The target is RecX, a regulatory protein from Gammaproteobacteria.

Target sequence: MQRRPTRPLEPAEAKERALRLLARREHGQRELRQKLTARGASTELAEATVAQLAERDYQSDARYAERLAAHRAQQGYGPNWIRAELAQAGVTRDEAARVLDAVEIDRDWTERARELLARKGLAHPADAATRLKAGRTLVQRGFTGEQARAAQRSPEPG

Starting nanobody, numbered sequentially along the chain: EVQLVESGGGLVQPGGSLRLSCAASGYTFSNQAMGWYRQAPGKGREFVAAITRVGLTDYADSVKGRFTISRDNSKNTVYLQMNSLRAEDTAVYYCAADSFSGDDNEYWGQGTQVTVSS

Structure prediction before any mutation:
């Protein structure tokens, strides 16, 4: 763990650090403030810095939410998990619903759940214990009960 | 799947210029930061430049003022304009897309060779 600087950051230093973080990936406002305070910015300076960068559209919770939802879905997380993580990041309920809808339009949640089971070797369970593990895995990953049940049923032969 | 395909490398004299391109396809890229990295023989891969969807950039100190990264979101393509090339710029250049989960990159291209030699 890196030792925190002993002196407060100047406003220009906080801005430069925030811009370098944002250039490497999207950050939510809460995350970016936390990284600045960990580096010695006061709470007030961190808030002001992030607000300025949001005003300039260098920081955007909307883009952050889109990126997080897409990324978590690719890792095999379901909508309940992603909704909770967006809420913890301070993303509004309406914005979370918007990004979750976009993820589902790209590929539906039952199909994503089936893919997760395949990656974990649980797609074709040989016994009841393995079927229970598949269901627990999907629910723990934030898929709904309906999605978990649908994912364990074979899709209709094409 | 995500595919990153670099082009534009080649042999160039010191002081010359090259323009690298990286076309991205597959995975949702609308808000990924894209970057260029390079690896010289016998050395580790090093950061060159990065750009976000909204045009925010960062550069390694060794290339500031000489290299310009840019991005065309409508073509899902990122570019690296390299001017005033030096022998120490000789490397394989890789396009990369941010992973989100850390400060590393998840997707890499196969690389394009840039050789600066008289």
């Amino acid at each position: 763990m890196q030792r925190r600087p002993t002196r407060p950051l100047e406003p220009a230093e906080a801005k430069e650090r925030a811009l370098r973080l944002l250039a490497r990936r999207e950050h939510g406002q809460r995350e970016l403030r936390q990284k600045l305070t960990a580096r010695g910015a006061s709470t007030e300076l961190a808030e002001a810095t992030v607000a300025q960068l949001a005003e300039r559209d260098y920081q955007s919770d909307a883009r952050y939410a889109e990126r997080l939802a897409a990324h978590r879905a690719q890792q095999g997380y379901g909508p309940n998990w992603i909704r909770a993580e967006l809420a913890q990041a301070g993303v509004t309920r309406d914005e979370a619903a918007r990004v979750l809808d976009a993820v589902e339009i790209d590929r539906d949640w039952t199909e994503r759940a089936r893919e997760l089971l395949a990656r974990k070797g649980l797609a074709h369970p040989a016994d009841a214990a393995t079927r229970l593990k598949a269901g627990r895995t999907l629910v723990q990953r934030g898929f709904t009960g309906e999605q978990a049940r649908a994912a364990q049923r074979s899709p209709e032969p094409g | 799947e995500v595919q990153l395909v670099e082009s534009g490398g080649g042999l160039v004299q010191p002081g010359g210029s090259l323009r690298l391109s990286c076309a991205a396809s597959g995975y949702t890229f609308s808000n990924q930061a894209m970057g260029w990295y390079r690896q010289a023989p016998g050395k580790g891969r090093e950061f060159v430049a990065a750009i976000t969807r909204v045009g925010l950039t960062d550069y390694a100190d060794s290339v500031k003022g000489r290299f310009t990264i840019s991005r065309d979101n409508s073509k899902n393509t990122v570019y690296l304009q390299m001017n005033s090339l030096r022998a120490e710029d000789t490397a394989v250049y890789y396009c990369a897309a941010d992973s989100f989960s850390g400060d590393d990159n998840e997707y890499w291209g196969q690389g394009t060779q840039v050789t600066v030699s008289s």

Every structure and outcome here is a computed prediction, and none rests on a binding measurement.

The first step makes the replacements I51L, D98E, F100L and G102S in the nanobody, and the variant ranks far lower than the starting design. In that design, I51 and G102 only graze RecX. The other two positions, both in CDR3, do much more: D98 forms a salt bridge with the target's R67, and F100 rests against its Y64, R67, L68 and H71. The variant has no reliable pose to inspect, but a longer acid and the loss of a broad aromatic ring could each spoil that fit.

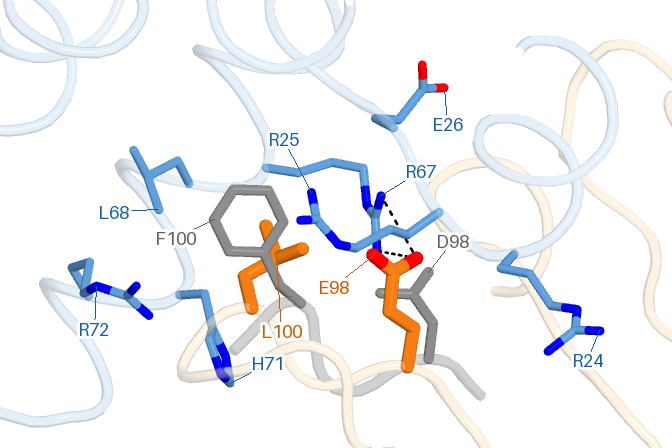
F100L and D98E near RecX R25, R67, L68 and H71, with old side chains in gray, new ones in orange and target residues in blue. Each close-up shows one of several predicted models, with close polar atoms joined by dashes; the text follows the consensus of the predictions, so the two can differ.

Pairing A33S with M34E in CDR1 is predicted to be highly damaging. A33 lies against the target's R24, while M34 has no lasting contact with RecX, and the variant cannot be placed with confidence. Position 34 usually points into a nanobody's core, so a buried charge may be the trouble.

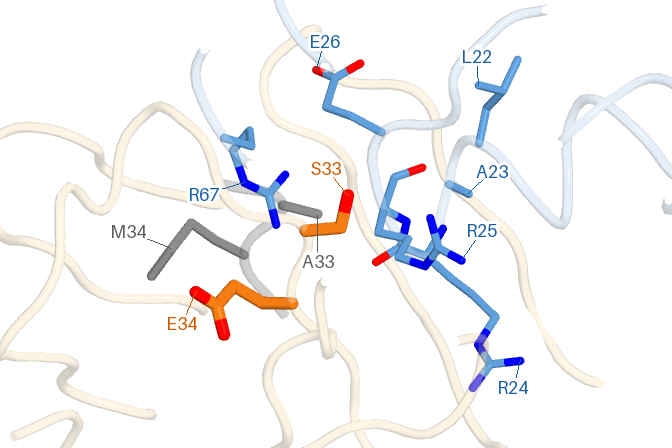
A33S and M34E, shown with RecX A23, R24 and R25.

With R53S, S99G, S101A and E106D, the design ranks far lower and finds no dependable pose. R53 in CDR2 makes no steady contact, and E106 only brushes the target's H71, but S99 and S101 both hydrogen-bond to that histidine. Alanine removes the hydroxyl at 101, and glycine may loosen CDR3, either of which could unsettle this end of the interface.

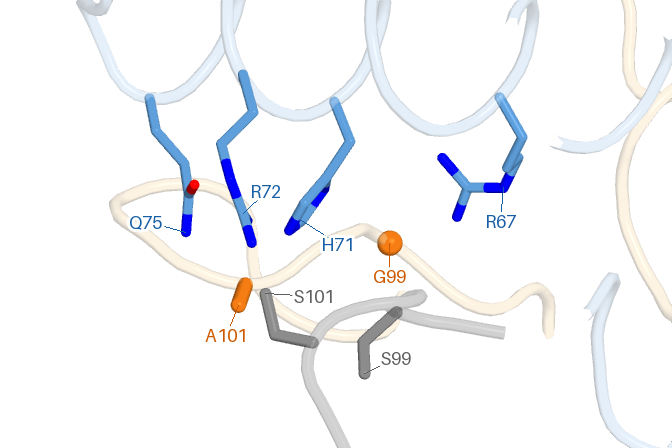
S101A and S99G near RecX R67 and H71, with the variant laid onto the earlier design's pose.

Next come A33D and D103E, predicted to be severely damaging together. A33 sits against the target's R24, and D103 in CDR3 forms a salt bridge with its R25. Acids might seem natural partners for these arginines, yet no convincing complex emerges. Aspartate may be hard to accommodate in the tight space at 33, or the longer glutamate may misalign the bridge.

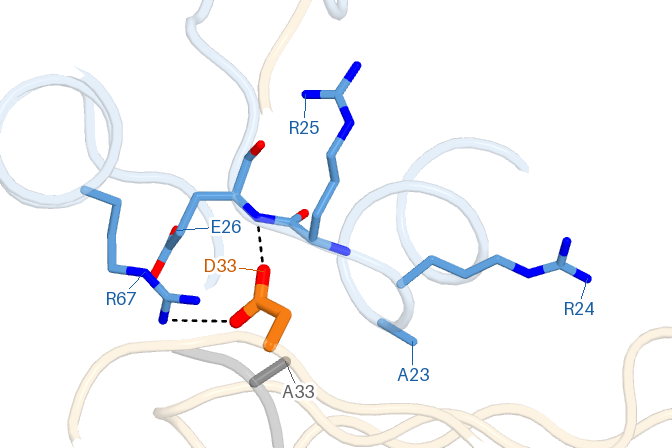
A33D beside RecX A23, R24 and R25.

The combination of A33S and T52S ranks higher and becomes the current lead. S33 keeps alanine's contact with the target's R24 and adds a hydrogen bond to the backbone of its A23. In CDR2, S52 still touches A23 and gains a backbone-to-backbone hydrogen bond with it. Nearby, the nanobody's R53 takes over from N31 against the target's R63 and E66, forming a salt bridge with E66 despite the like charge of R63.

Small polar side chains plausibly let the nanobody settle close to the target's backbone, though the two replacements share the credit. Since A33S also appeared alongside M34E, that glutamate now looks the likelier cause of the earlier drop.

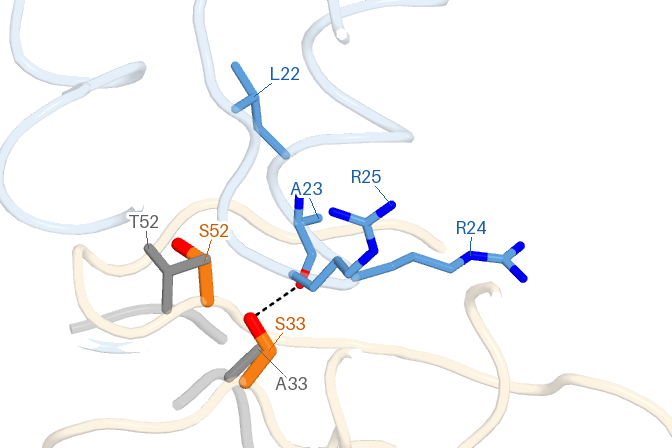
A33S and T52S next to RecX A23 and R24.

Applying S52F, D98E, S99T and S101Y to the current lead sends it far down the ranking. S52 lies right against the target's A23, D98 pairs with its R67, and S99 and S101 hydrogen-bond to its H71. All four side chains grow, two of them into aromatic rings. Crowding is a reasonable guess, although the new pose is too uncertain to show it.

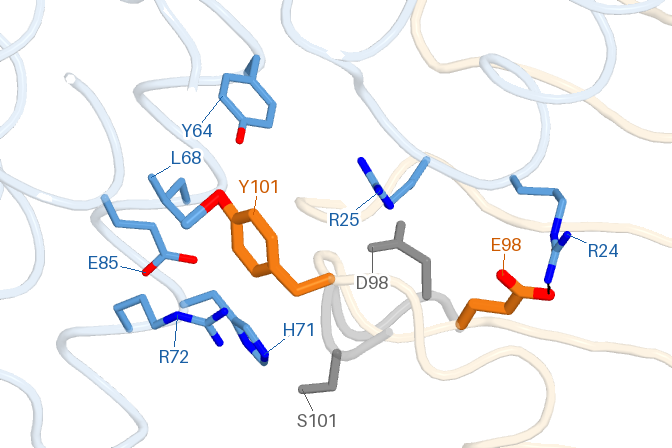
S101Y and D98E, with RecX R25, L68 and H71 among the residues drawn.

S33P with D103F is predicted to be damaging. Proline touches the target's R24 and R25 but cannot supply serine's hydrogen bond to A23. F103 gives up aspartate's salt bridges with the target's R25 and K35 and finds no steady partner in return. The nanobody's D98 and S99 also lose backbone hydrogen bonds, to R67 and H71 respectively, so the cost seems to spread along CDR3.

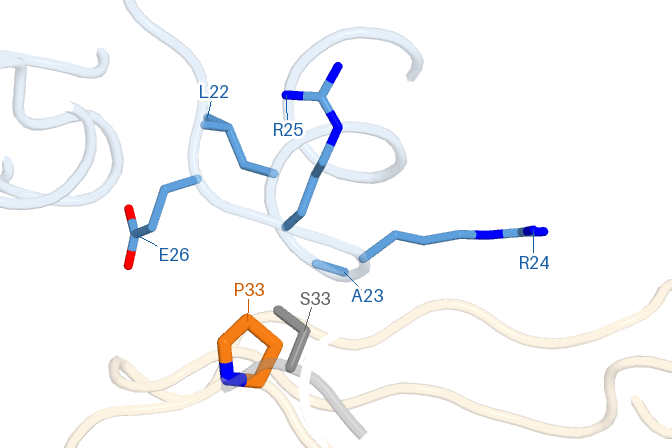
S33P beside RecX A23, R24 and R25.

A step combining N31T, A50I, L56P and F100L ranks far lower, leaving no trustworthy pose. In the current lead, N31 makes a backbone hydrogen bond with the target's R67, A50 touches its R24, and L56 covers its L19, L22, A23 and Y58. Isoleucine may be too bulky at 50, proline may distort CDR2, and F100 again loses its ring. Their effects cannot be separated.

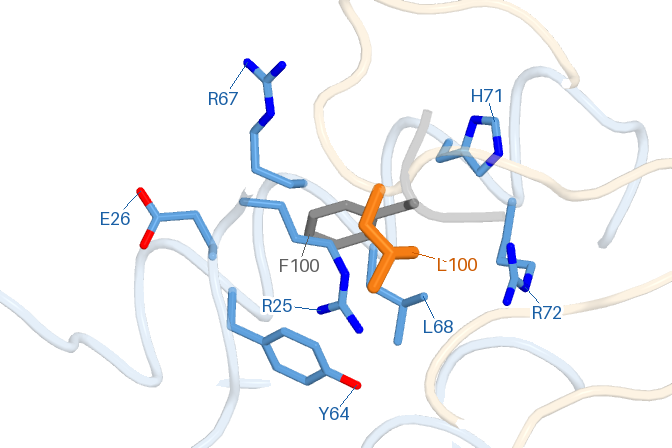
F100L among RecX Y64, R67, L68 and H71.

The replacements L56R and D98K are predicted to be strongly damaging, and the nanobody adopts a different pose. Its new arginine leaves the largely hydrophobic patch that leucine covered, keeps a backbone hydrogen bond with the target's Y58, and ends up beside the target's own R56, a like charge. K98 loses the salt bridge with R67 and lies along the target's A23 to E26 instead. Adding positive charge to face such an arginine-rich surface probably works against the original fit.

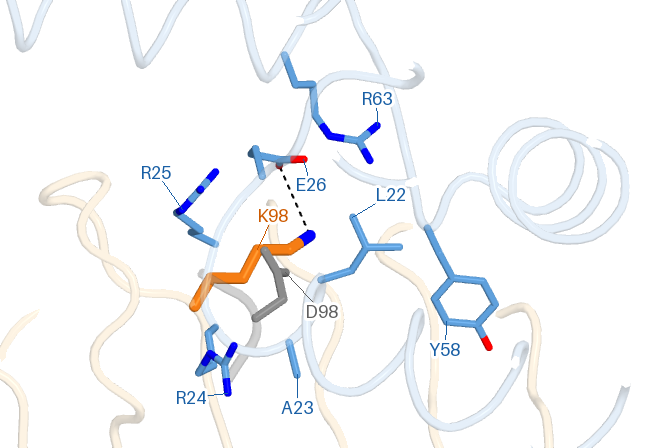
D98K near RecX A23, R24, R25 and E26, with the old binder laid onto the new pose.

Changing CDR2 with R53G and L56D also gives a far lower rank. Glycine cannot keep R53's salt bridge with the target's E66, and aspartate puts a charge where leucine met the target's L19, L22, A23 and Y58. No pose is well supported, but burying an acid against those residues would be expected to be costly.

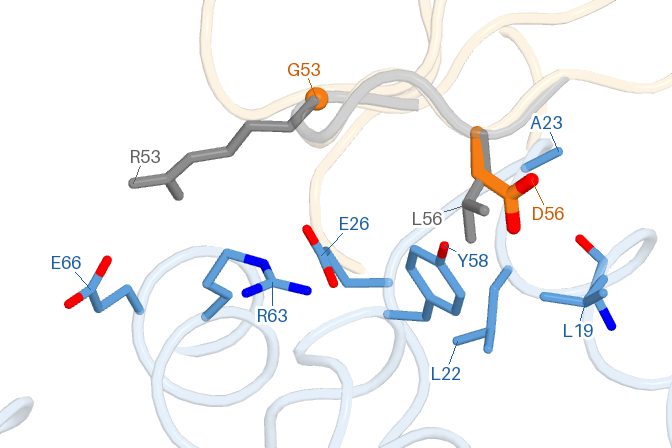
L56D and R53G near RecX L19, Y58, R63 and E66, with the variant laid onto the earlier design's pose.

For S33D with Y107F, the prediction is heavy damage and no settled pose. Y107 in CDR3 hardly reaches the target's Q74, whereas S33 donates a hydrogen bond to the backbone of its A23. Aspartate cannot normally play that donor role, and it has now appeared at 33 in two poorly ranked variants, making it the stronger suspect.

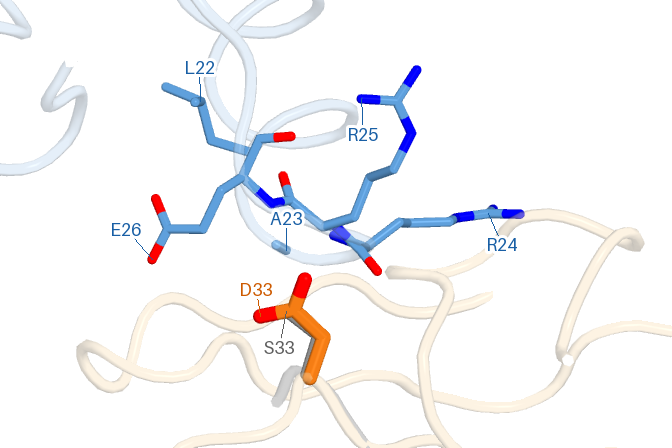
S33D near RecX A23 and R24, with the variant laid onto the earlier design's pose.

The next step brings Q32Y, L56V, D98L and S101T, a set predicted to be advantageous, and all four are carried into the current lead. Y32 lies against the target's R67, as glutamine did, now offering it an aromatic ring. V56 keeps the target's L19, A23 and Y58 but no longer reaches L22. L98 gives up the salt bridge with R67 and rests on R24, while T101 swaps a hydrogen bond to H71 for simple packing. S99 loses its bond to H71 too, and F100 gains a backbone hydrogen bond with the target's R25.

Evidently the design can do without an acid at 98. Nonpolar contact with the long stems of the arginines may compensate, though no single replacement can be credited.

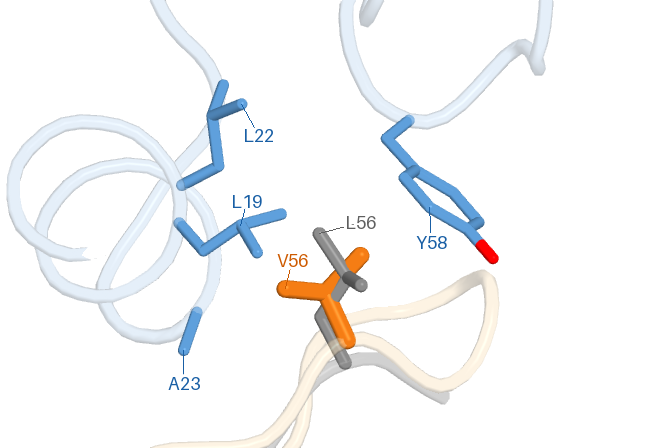
L56V against RecX L19, L22, A23 and Y58.

N31R and R53S are predicted to be tolerated, ranking about level with the current lead, which stays in place. R31 preserves the backbone hydrogen bond with the target's R67 and adds some packing there. S53 loses the salt bridge with the target's E66, but also escapes the like charge of R63 and hydrogen-bonds to E26. These gains and losses may roughly cancel.

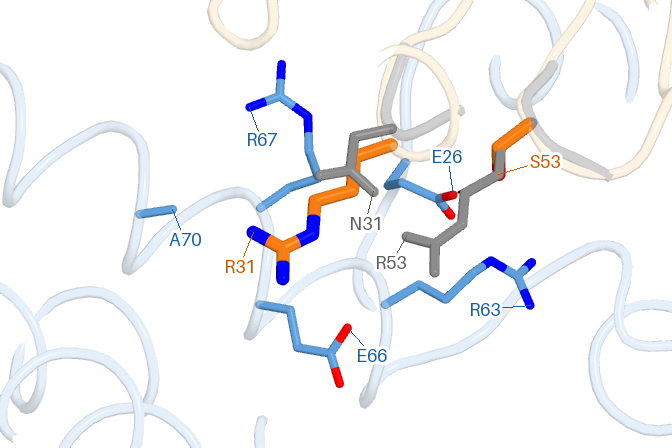
R53S and N31R, shown with RecX E26, R63, E66 and R67.

Introducing N31L, S33T, S52R and F100L drops the design far in rank, with no credible pose. N31 had bonded to the target's R67 through the backbone, and both serines sat tight against its A23, where a branched threonine or a long arginine may not fit. F100 had spanned the target's Y64, R67, L68 and H71. Every variant carrying F100L has fared badly, although always with other replacements present.

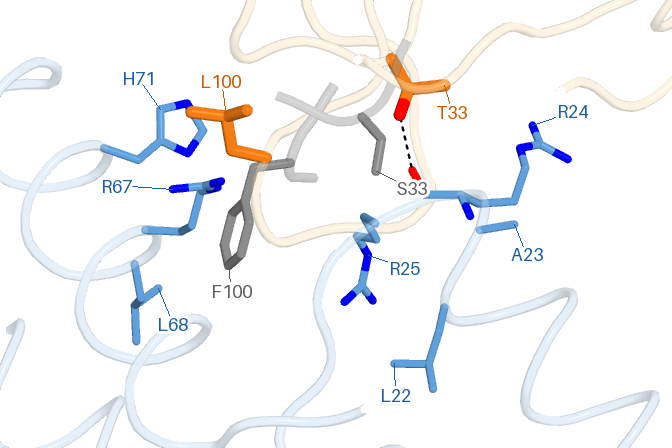
F100L and S33T, with RecX A23, R24, R67, L68 and H71.

Y32E together with V54Q ranks far below the current lead. E32 trades tyrosine's packing on the target's R67 for a salt bridge, and Q54 in CDR2 touches the target's R63 just as valine did. These contacts alone do not explain so large a drop, but they show that a new salt bridge is no guarantee of a better design.

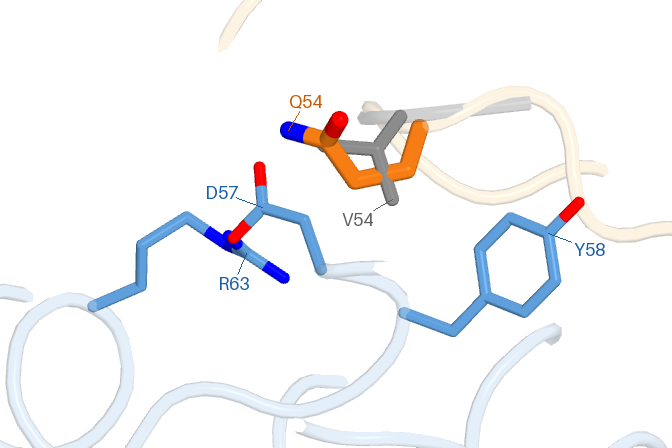
V54Q near RecX D57, Y58 and R63.

The best design overall carries Q32Y, A33S, T52S, L56V, D98L and S101T. It ranks far higher than the start, and its interface is predicted with confidence.

Final sequence: EVQLVESGGGLVQPGGSLRLSCAASGYTFSNYSMGWYRQAPGKGREFVAAISRVGVTDYADSVKGRFTISRDNSKNTVYLQMNSLRAEDTAVYYCAALSFTGDDNEYWGQGTQVTVSS

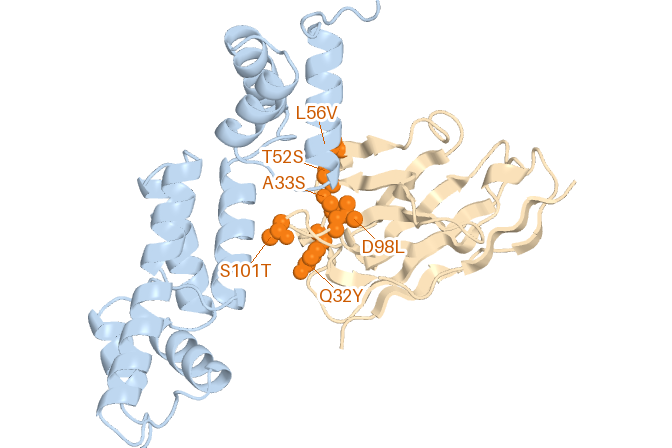
The final complex, with RecX in pale blue, the nanobody in pale orange and side chains that differ from the start as orange spheres.

Against RecX, the predictions favor a close fit around the target's A23 and R24, with small serines at nanobody positions 33 and 52, the first hydrogen-bonding to the target's backbone. They favor a hydrophobic residue at 56, facing L19, A23 and Y58, and phenylalanine at 100, spanning Y64, R67, L68 and H71. As a group, tyrosine at 32, valine at 56, leucine at 98 and threonine at 101 do well. The nanobody's F47 and D58 hold the target's R24 and its K64 pairs with E16, though none of these was varied. Positions 31 and 53 appear more forgiving.

Judging from replacements made in combination, the predictions argue against aspartate or proline at 33, bulk at 52, charge at 34 or 56, glutamate or lysine at 98, and leucine at 100. Although this surface is rich in arginine, they favor snug packing and backbone hydrogen bonds over simply adding acids.